# A nanobody against a Pasteurellaceae heavy metal-binding domain-containing protein

The starting design is a nanobody that lays CDR1 and CDR3 across a helix and neighbouring strands of its target, a heavy metal-binding domain-containing protein from Pasteurellaceae. All structures and binding outcomes here are computed predictions, not measurements.

Target sequence (possibly a single domain): MSVKVITGTPVNIKDIDILDVCTTTYTTQINKKSLMQSIFGNKGDLSFADGINELKSLTESLGGNIIFDIKVSTATASFNNGTYLYTTLIASVGKE

Starting nanobody: EVQLVESGGGLVQPGGSLRLSCTASGMFFGAGNVGWYRQAPGNQRELAATIAPFGGIDYADSVKGRFTISRDKNTVYLQMNSLKPEDTAVYYCHLRLGFVRLPSKDYWGQGTQVTVSS

Folding the sequences together gives this model.
Amino acid sequence: MSVKVITGTPVNIKDIDILDVCTTTYTTQINKKSLMQSIFGNKGDLSFADGINELKSLTESLGGNIIFDIKVSTATASFNNGTYLYTTLIASVGKE
Amino acid sequence: EVQLVESGGGLVQPGGSLRLSCTASGMFFGAGNVGWYRQAPGNQRELAATIAPFGGIDYADSVKGRFTISRDKNTVYLQMNSLKPEDTAVYYCHLRLGFVRLPSKDYWGQGTQVTVSS
Repeated sequence: MSVKVITGTPVNIKDIDILDVCTTTYTTQINKKSLMQSIFGNKGDLSFADGINELKSLTESLGGNIIFDIKVSTATASFNNGTYLYTTLIASVGKE
Repeated sequence: EVQLVESGGGLVQPGGSLRLSCTASGMFFGAGNVGWYRQAPGNQRELAATIAPFGGIDYADSVKGRFTISRDKNTVYLQMNSLKPEDTAVYYCHLRLGFVRLPSKDYWGQGTQVTVSS
């Protein structure tokens, strides 16, 4: 069973049983190589699609079938071994 | 439903090493704490190691300095070095998801046997 994904407020929001708010956080290392590779998440990096898929798994574990009102937050941090991009997805999950 | 799959158990001599792996379908453990518990015959299941989404790590005193938990993309590893007969146990992957409204959910793998014997 597929989980429906809507970035904003669904038109049928009043018909949705809202189950919870779910989050996931992933990290991408930004090296001096290619910033485009880091942003687009090529080869072994986690990406927005991976984050959405994790939110789908969480939704299914709660008995839900819809994800909506998605927020994305990013931050960078620099350490001795490189610069890292942290991405957090926040979404409401429910049952239609 | 979340399902955890372990691998890497086996028979090893004292002083040897093993590396356990754990994955969940479609998950990279960004939403919860994941780790390893172990249960020897006749004993209760006990924590060996955990890692949090932002990287916080906790070890049982009995394994500190010998075991290392780490993760890559969607796999969590337990590197077990300098193994002792006392480490003989079934090792279980564990995931705990916390939620805002709903109770936390715990998920367990089927377990993988680690036997340390001369």

Numbering is sequential along each chain. In CDR1, F28 rests against target Y26, L46, D50, G51 and E54, while the loop's backbone hydrogen-bonds to T25 and E54. CDR3 bonds to target I18, L19 and D20 and covers L58 and L62. Each round alters the best design so far, called the template.

## 1. What does F99→A do in CDR3?

The modelled interaction gets much weaker. F99 lies against target D20, C22 and L62, and with alanine no reliable pose emerges. A methyl group probably cannot cover this partly hydrophobic patch.

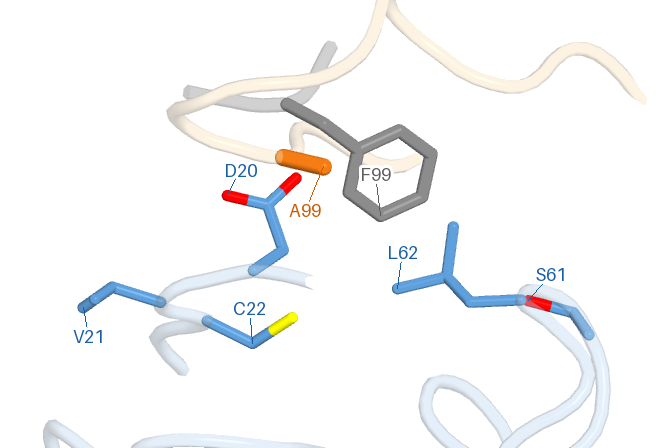
F99→A near target D20, C22 and L62, with the old side chain gray, the new one orange and target residues blue. Here and below, any dashes link polar atoms that lie close in one sampled model; some don't hold up in repeat predictions, and the text doesn't count them.

## 2. How does F54→I fare in CDR2?

It is predicted to be advantageous and enters the template. The ring touches target T25, whereas isoleucine meets Y86, and the framework gains contacts with target G41 and K43. The smaller hydrophobic group may let the nanobody settle differently.

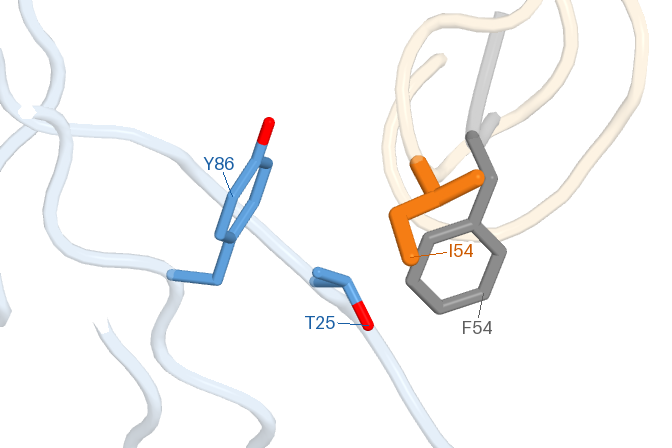
F54→I beside target T25 and Y86.

## 3. What follows from A31→S in CDR1 and L102→N in CDR3?

The modelled interaction gets stronger, and both are kept. Like alanine, S31 touches target L58, but it adds hydrogen bonds to T23, T24 and E54. N102 preserves leucine's contact with target L62 and adds side-chain bonds to D20 and the L19 backbone. Small polar groups seem to suit these sites, though the pose also shifts and neither substitution is tested alone.

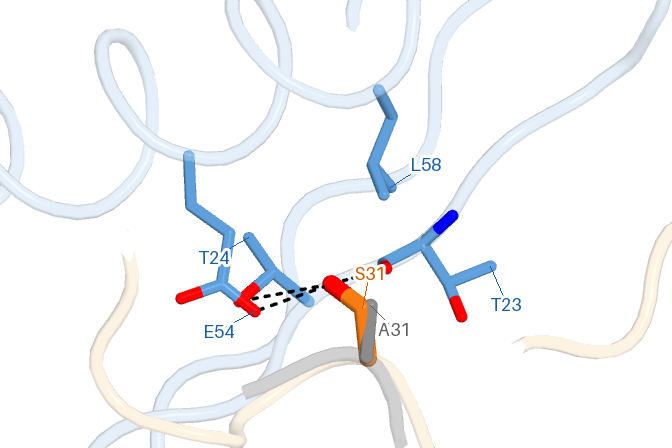
A31→S among target T23, T24, E54 and L58.

## 4. What about S31→T in CDR1 with V100→I and Y107→N in CDR3?

This set is predicted to be severely damaging, and its placement is uncertain. Threonine's extra methyl may crowd serine's site by target T23 and E54. However, V100, whose backbone bonds to target D20, and Y107, which grazes S61, could also matter.

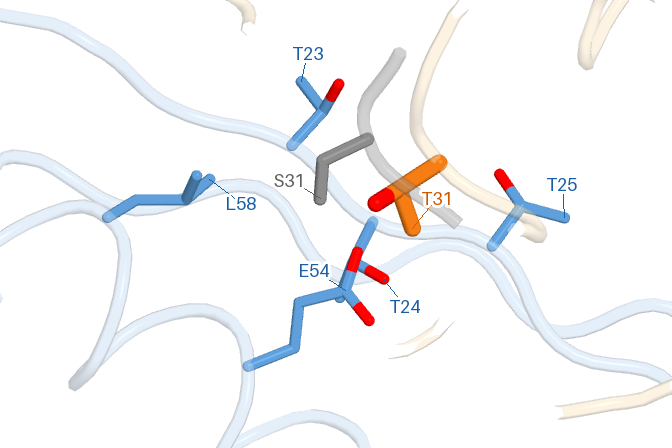
S31→T overlaid on the template's pose, near target T23, T24 and E54.

## 5. What happens with F28→I in CDR1 plus A52→N and I57→T in CDR2?

The modelled interaction strengthens, making this the template. I28 retains the ring's contacts with target Y26, L46, D50 and E54 but leaves T24 and G51. Binder G26 gains a backbone bond to target E54, while S31 loses its bond to T24. Neither CDR2 position steadily touches the target before or after, but credit cannot be divided.

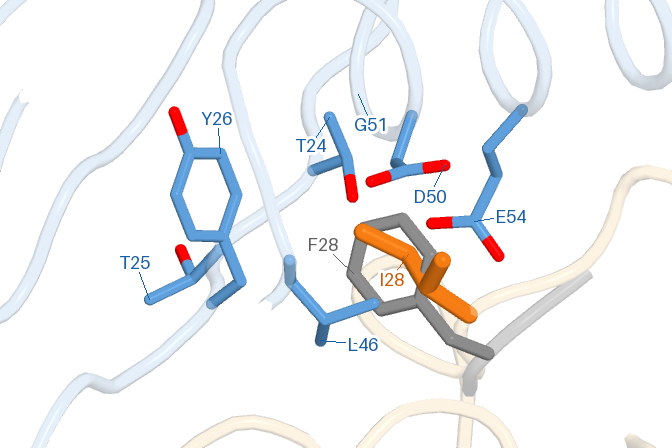
F28→I amid target Y26, L46, D50 and E54.

## 6. How do L97→V and K105→I affect CDR3?

The pair is predicted to be tolerated, without gain, so the template stays. Valine keeps leucine's contact with target L58. I105 gives up lysine's bond to the target S61 backbone but lies against S61 and L62. A new bond from binder Y107 to S61 may compensate.

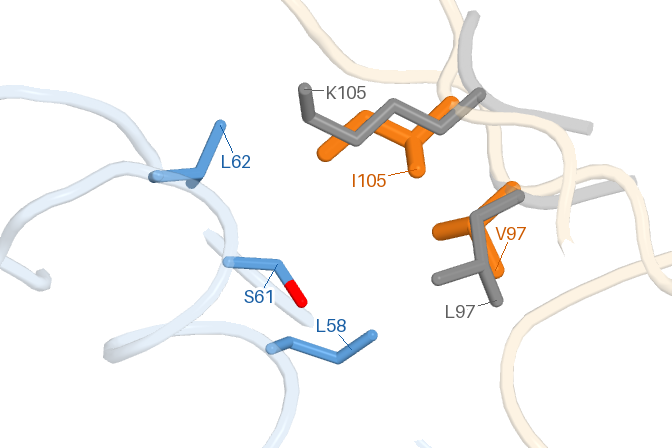
L97→V and K105→I beside target L58, S61 and L62.

## 7. What comes of G30→Q and S31→E in CDR1 with I54→P in CDR2?

The modelled interaction weakens sharply, leaving no dependable pose. G30 and S31 hydrogen-bond to the target's strand and to E54, so larger residues may not fit, and glutamate may repel E54. Binder I54 only brushes target T25 and Y86.

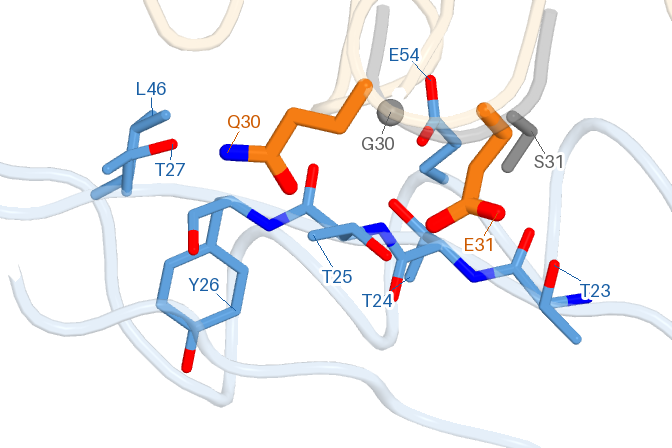
G30→Q and S31→E overlaid on the template's pose, near target T23, T25 and E54.

## 8. How does CDR1 respond to I28→P and S31→D?

Heavy damage is predicted, with no clear binding position. Proline lacks a backbone NH and could disrupt the bonding between I28 and target E54. Aspartate would put a negative charge where serine bonds to that same acidic residue.

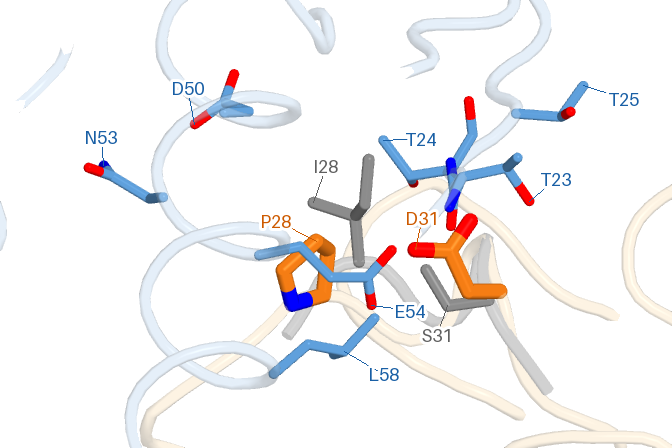
I28→P and S31→D overlaid on the template's pose, near target T23, D50 and E54.

## 9. What is the effect of S104→A in CDR3?

The modelled interaction becomes much weaker. Neither residue steadily touches the target, so local contacts do not explain it. Binder I28 loses target Y26 and L46, suggesting an indirect effect, perhaps through loop shape.

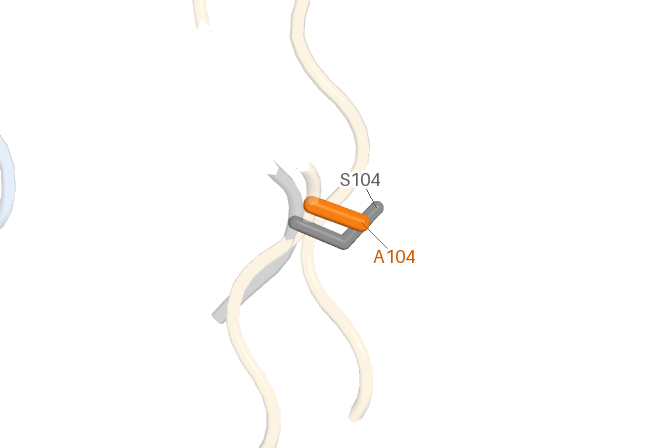
S104→A, with no target residue close enough to draw.

## 10. What do I28→L in CDR1 and K105→I in CDR3 bring?

Together they are predicted to be very damaging. Of the target residues around I28, leucine keeps only D50, suggesting that branching matters here. I105 still touches target S61 but loses the hydrogen bond, so either substitution may be responsible.

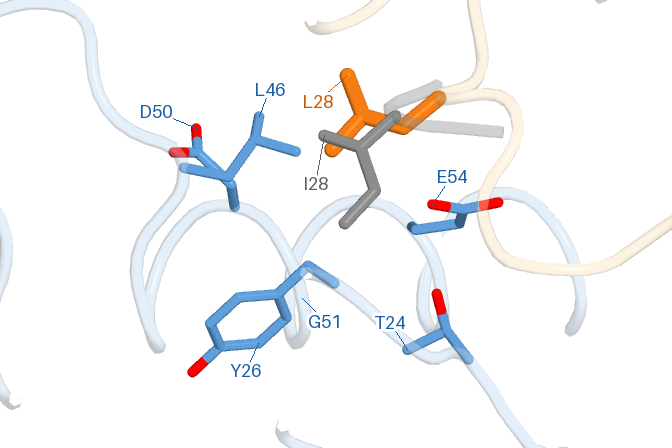
I28→L near target Y26, L46, D50 and E54.

## 11. What if G26→N in CDR1 joins L97→I and Y107→K in CDR3?

A far weaker modelled interaction results. N26 bonds through its backbone to target S57 instead of E54, and I28 loses target Y26, so glycine's flexibility may help seat the loop. I97 extends from target L58 to S61 and L62, while K107, like tyrosine, merely skims S61.

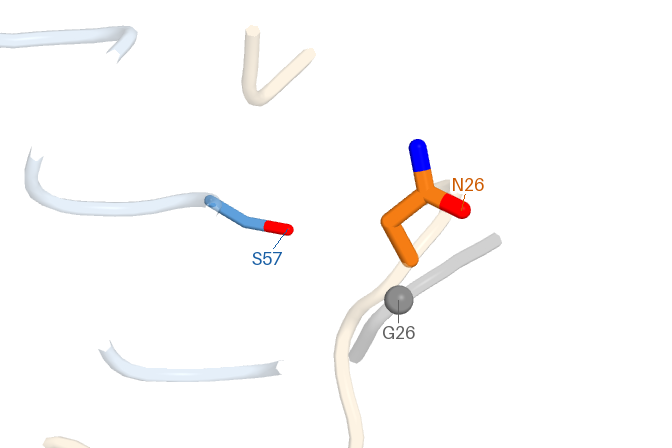
G26→N beside target S57.

## 12. What does L97→V do alone in CDR3?

The modelled interaction is essentially unchanged, and the template stands. Valine covers target L58 as leucine does, so a shorter hydrophobic side chain appears sufficient, although binder S31 loses touch with L58.

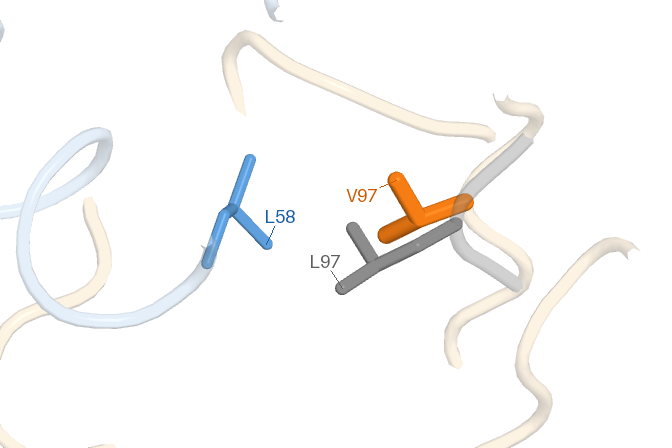
L97→V beside target L58.

## 13. How do G30→K in CDR1 and V100→A in CDR3 fare?

They are predicted to be strongly damaging. K30 reaches target L46 but loses glycine's backbone bonds to T25 and E54, whereas A100 keeps valine's backbone bond to D20. This suggests, without proving, that lysine displaces CDR1.

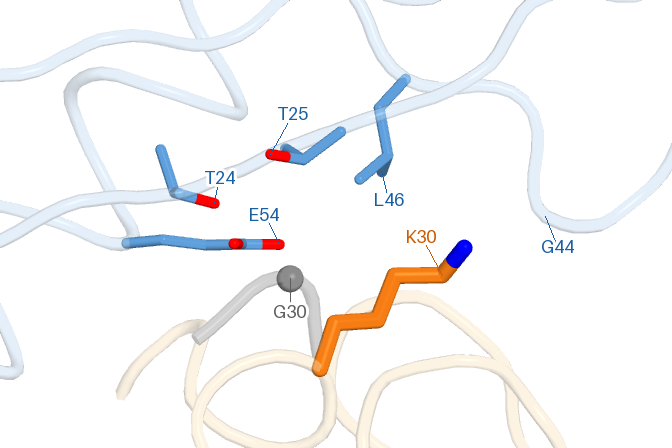
G30→K near target T25, L46 and E54.

## 14. What does K105→I do alone in CDR3?

The modelled interaction gets far weaker, and no trustworthy pose remains. Isoleucine cannot reproduce lysine's side-chain bond to target S61. Yet that loss is tolerated alongside L97→V in round 6, so its cost seems to depend on context in a way the contacts do not settle.

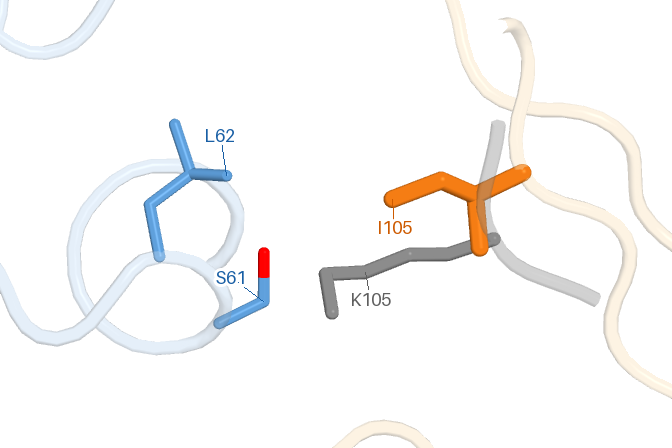
K105→I near target S61 and L62.

## 15. What results from G26→K and G30→A in CDR1 with N102→Y in CDR3?

The combination is predicted to be damaging. K26 forms a salt bridge with target E60 but loses the backbone bond to E54, and A30 loses the bond to T25. Y102 rests on target L19, D20 and L62 without asparagine's side-chain bonds. The new contacts apparently do not repay these losses.

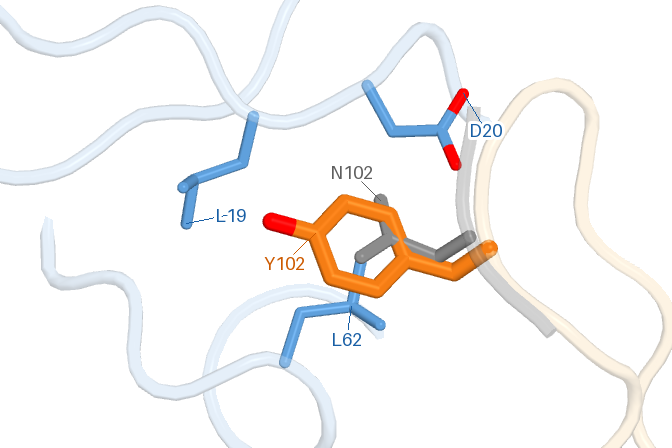
N102→Y beside target L19, D20 and L62.

## 16. What about G26→P in CDR1 with R101→P and Y107→H in CDR3?

The modelled interaction weakens greatly, and the nanobody cannot be placed reliably. G26 and R101 bond through their backbones to target E54 and D20 respectively, arrangements that proline may disturb. Arginine's side-chain bond to target I18 is also removed, while Y107 has only a glancing contact with S61 to lose.

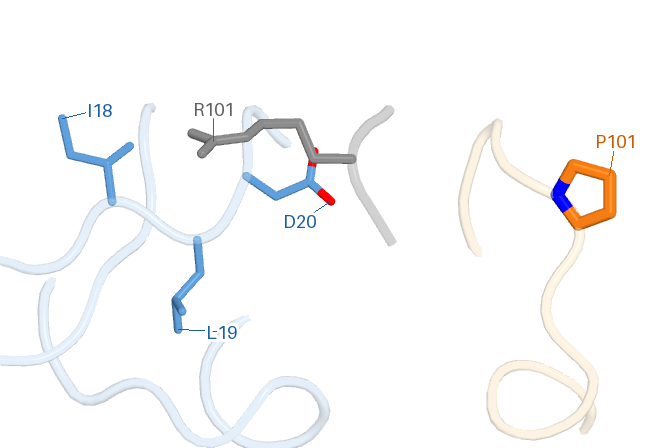
R101→P overlaid on the template's pose, near target I18, L19 and D20.

## What does this target want from a binder?

The best design is the round 5 template, carrying F28→I, A31→S, A52→N, F54→I, I57→T and L102→N. Its interface is confidently predicted, and its modelled interaction is far stronger than the starting design's.

Final nanobody: EVQLVESGGGLVQPGGSLRLSCTASGMIFGSGNVGWYRQAPGNQRELAATINPIGGTDYADSVKGRFTISRDKNTVYLQMNSLKPEDTAVYYCHLRLGFVRNPSKDYWGQGTQVTVSS

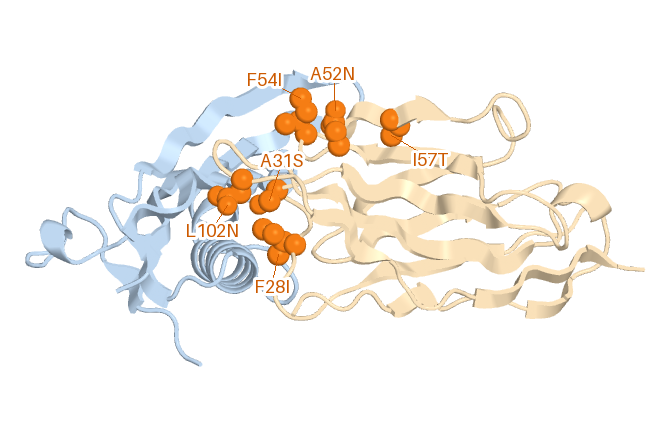
The final complex, with the target pale blue, the binder pale orange and side chains that differ from the start as orange spheres.

The predictions favor a CDR1 whose backbone bonds to target E54 and T25, with glycine at binder positions 26 and 30, hydrophobic isoleucine at 28 and a small hydroxyl at 31. In CDR3 they favor aromatic F99 over target C22 and L62, leucine or valine at 97 against L58, and polar N102 beside D20, which also bonds to the loop's backbone. In CDR2, they prefer isoleucine to phenylalanine at 54.

They disfavor alanine at binder 99 or 104, even though 104 makes no steady target contact, and they disfavor K105→I alone. Replacing either glycine, placing acidic residues near target E54 and putting proline in the bonded loop segments also look unfavorable, although that evidence comes from combined substitutions.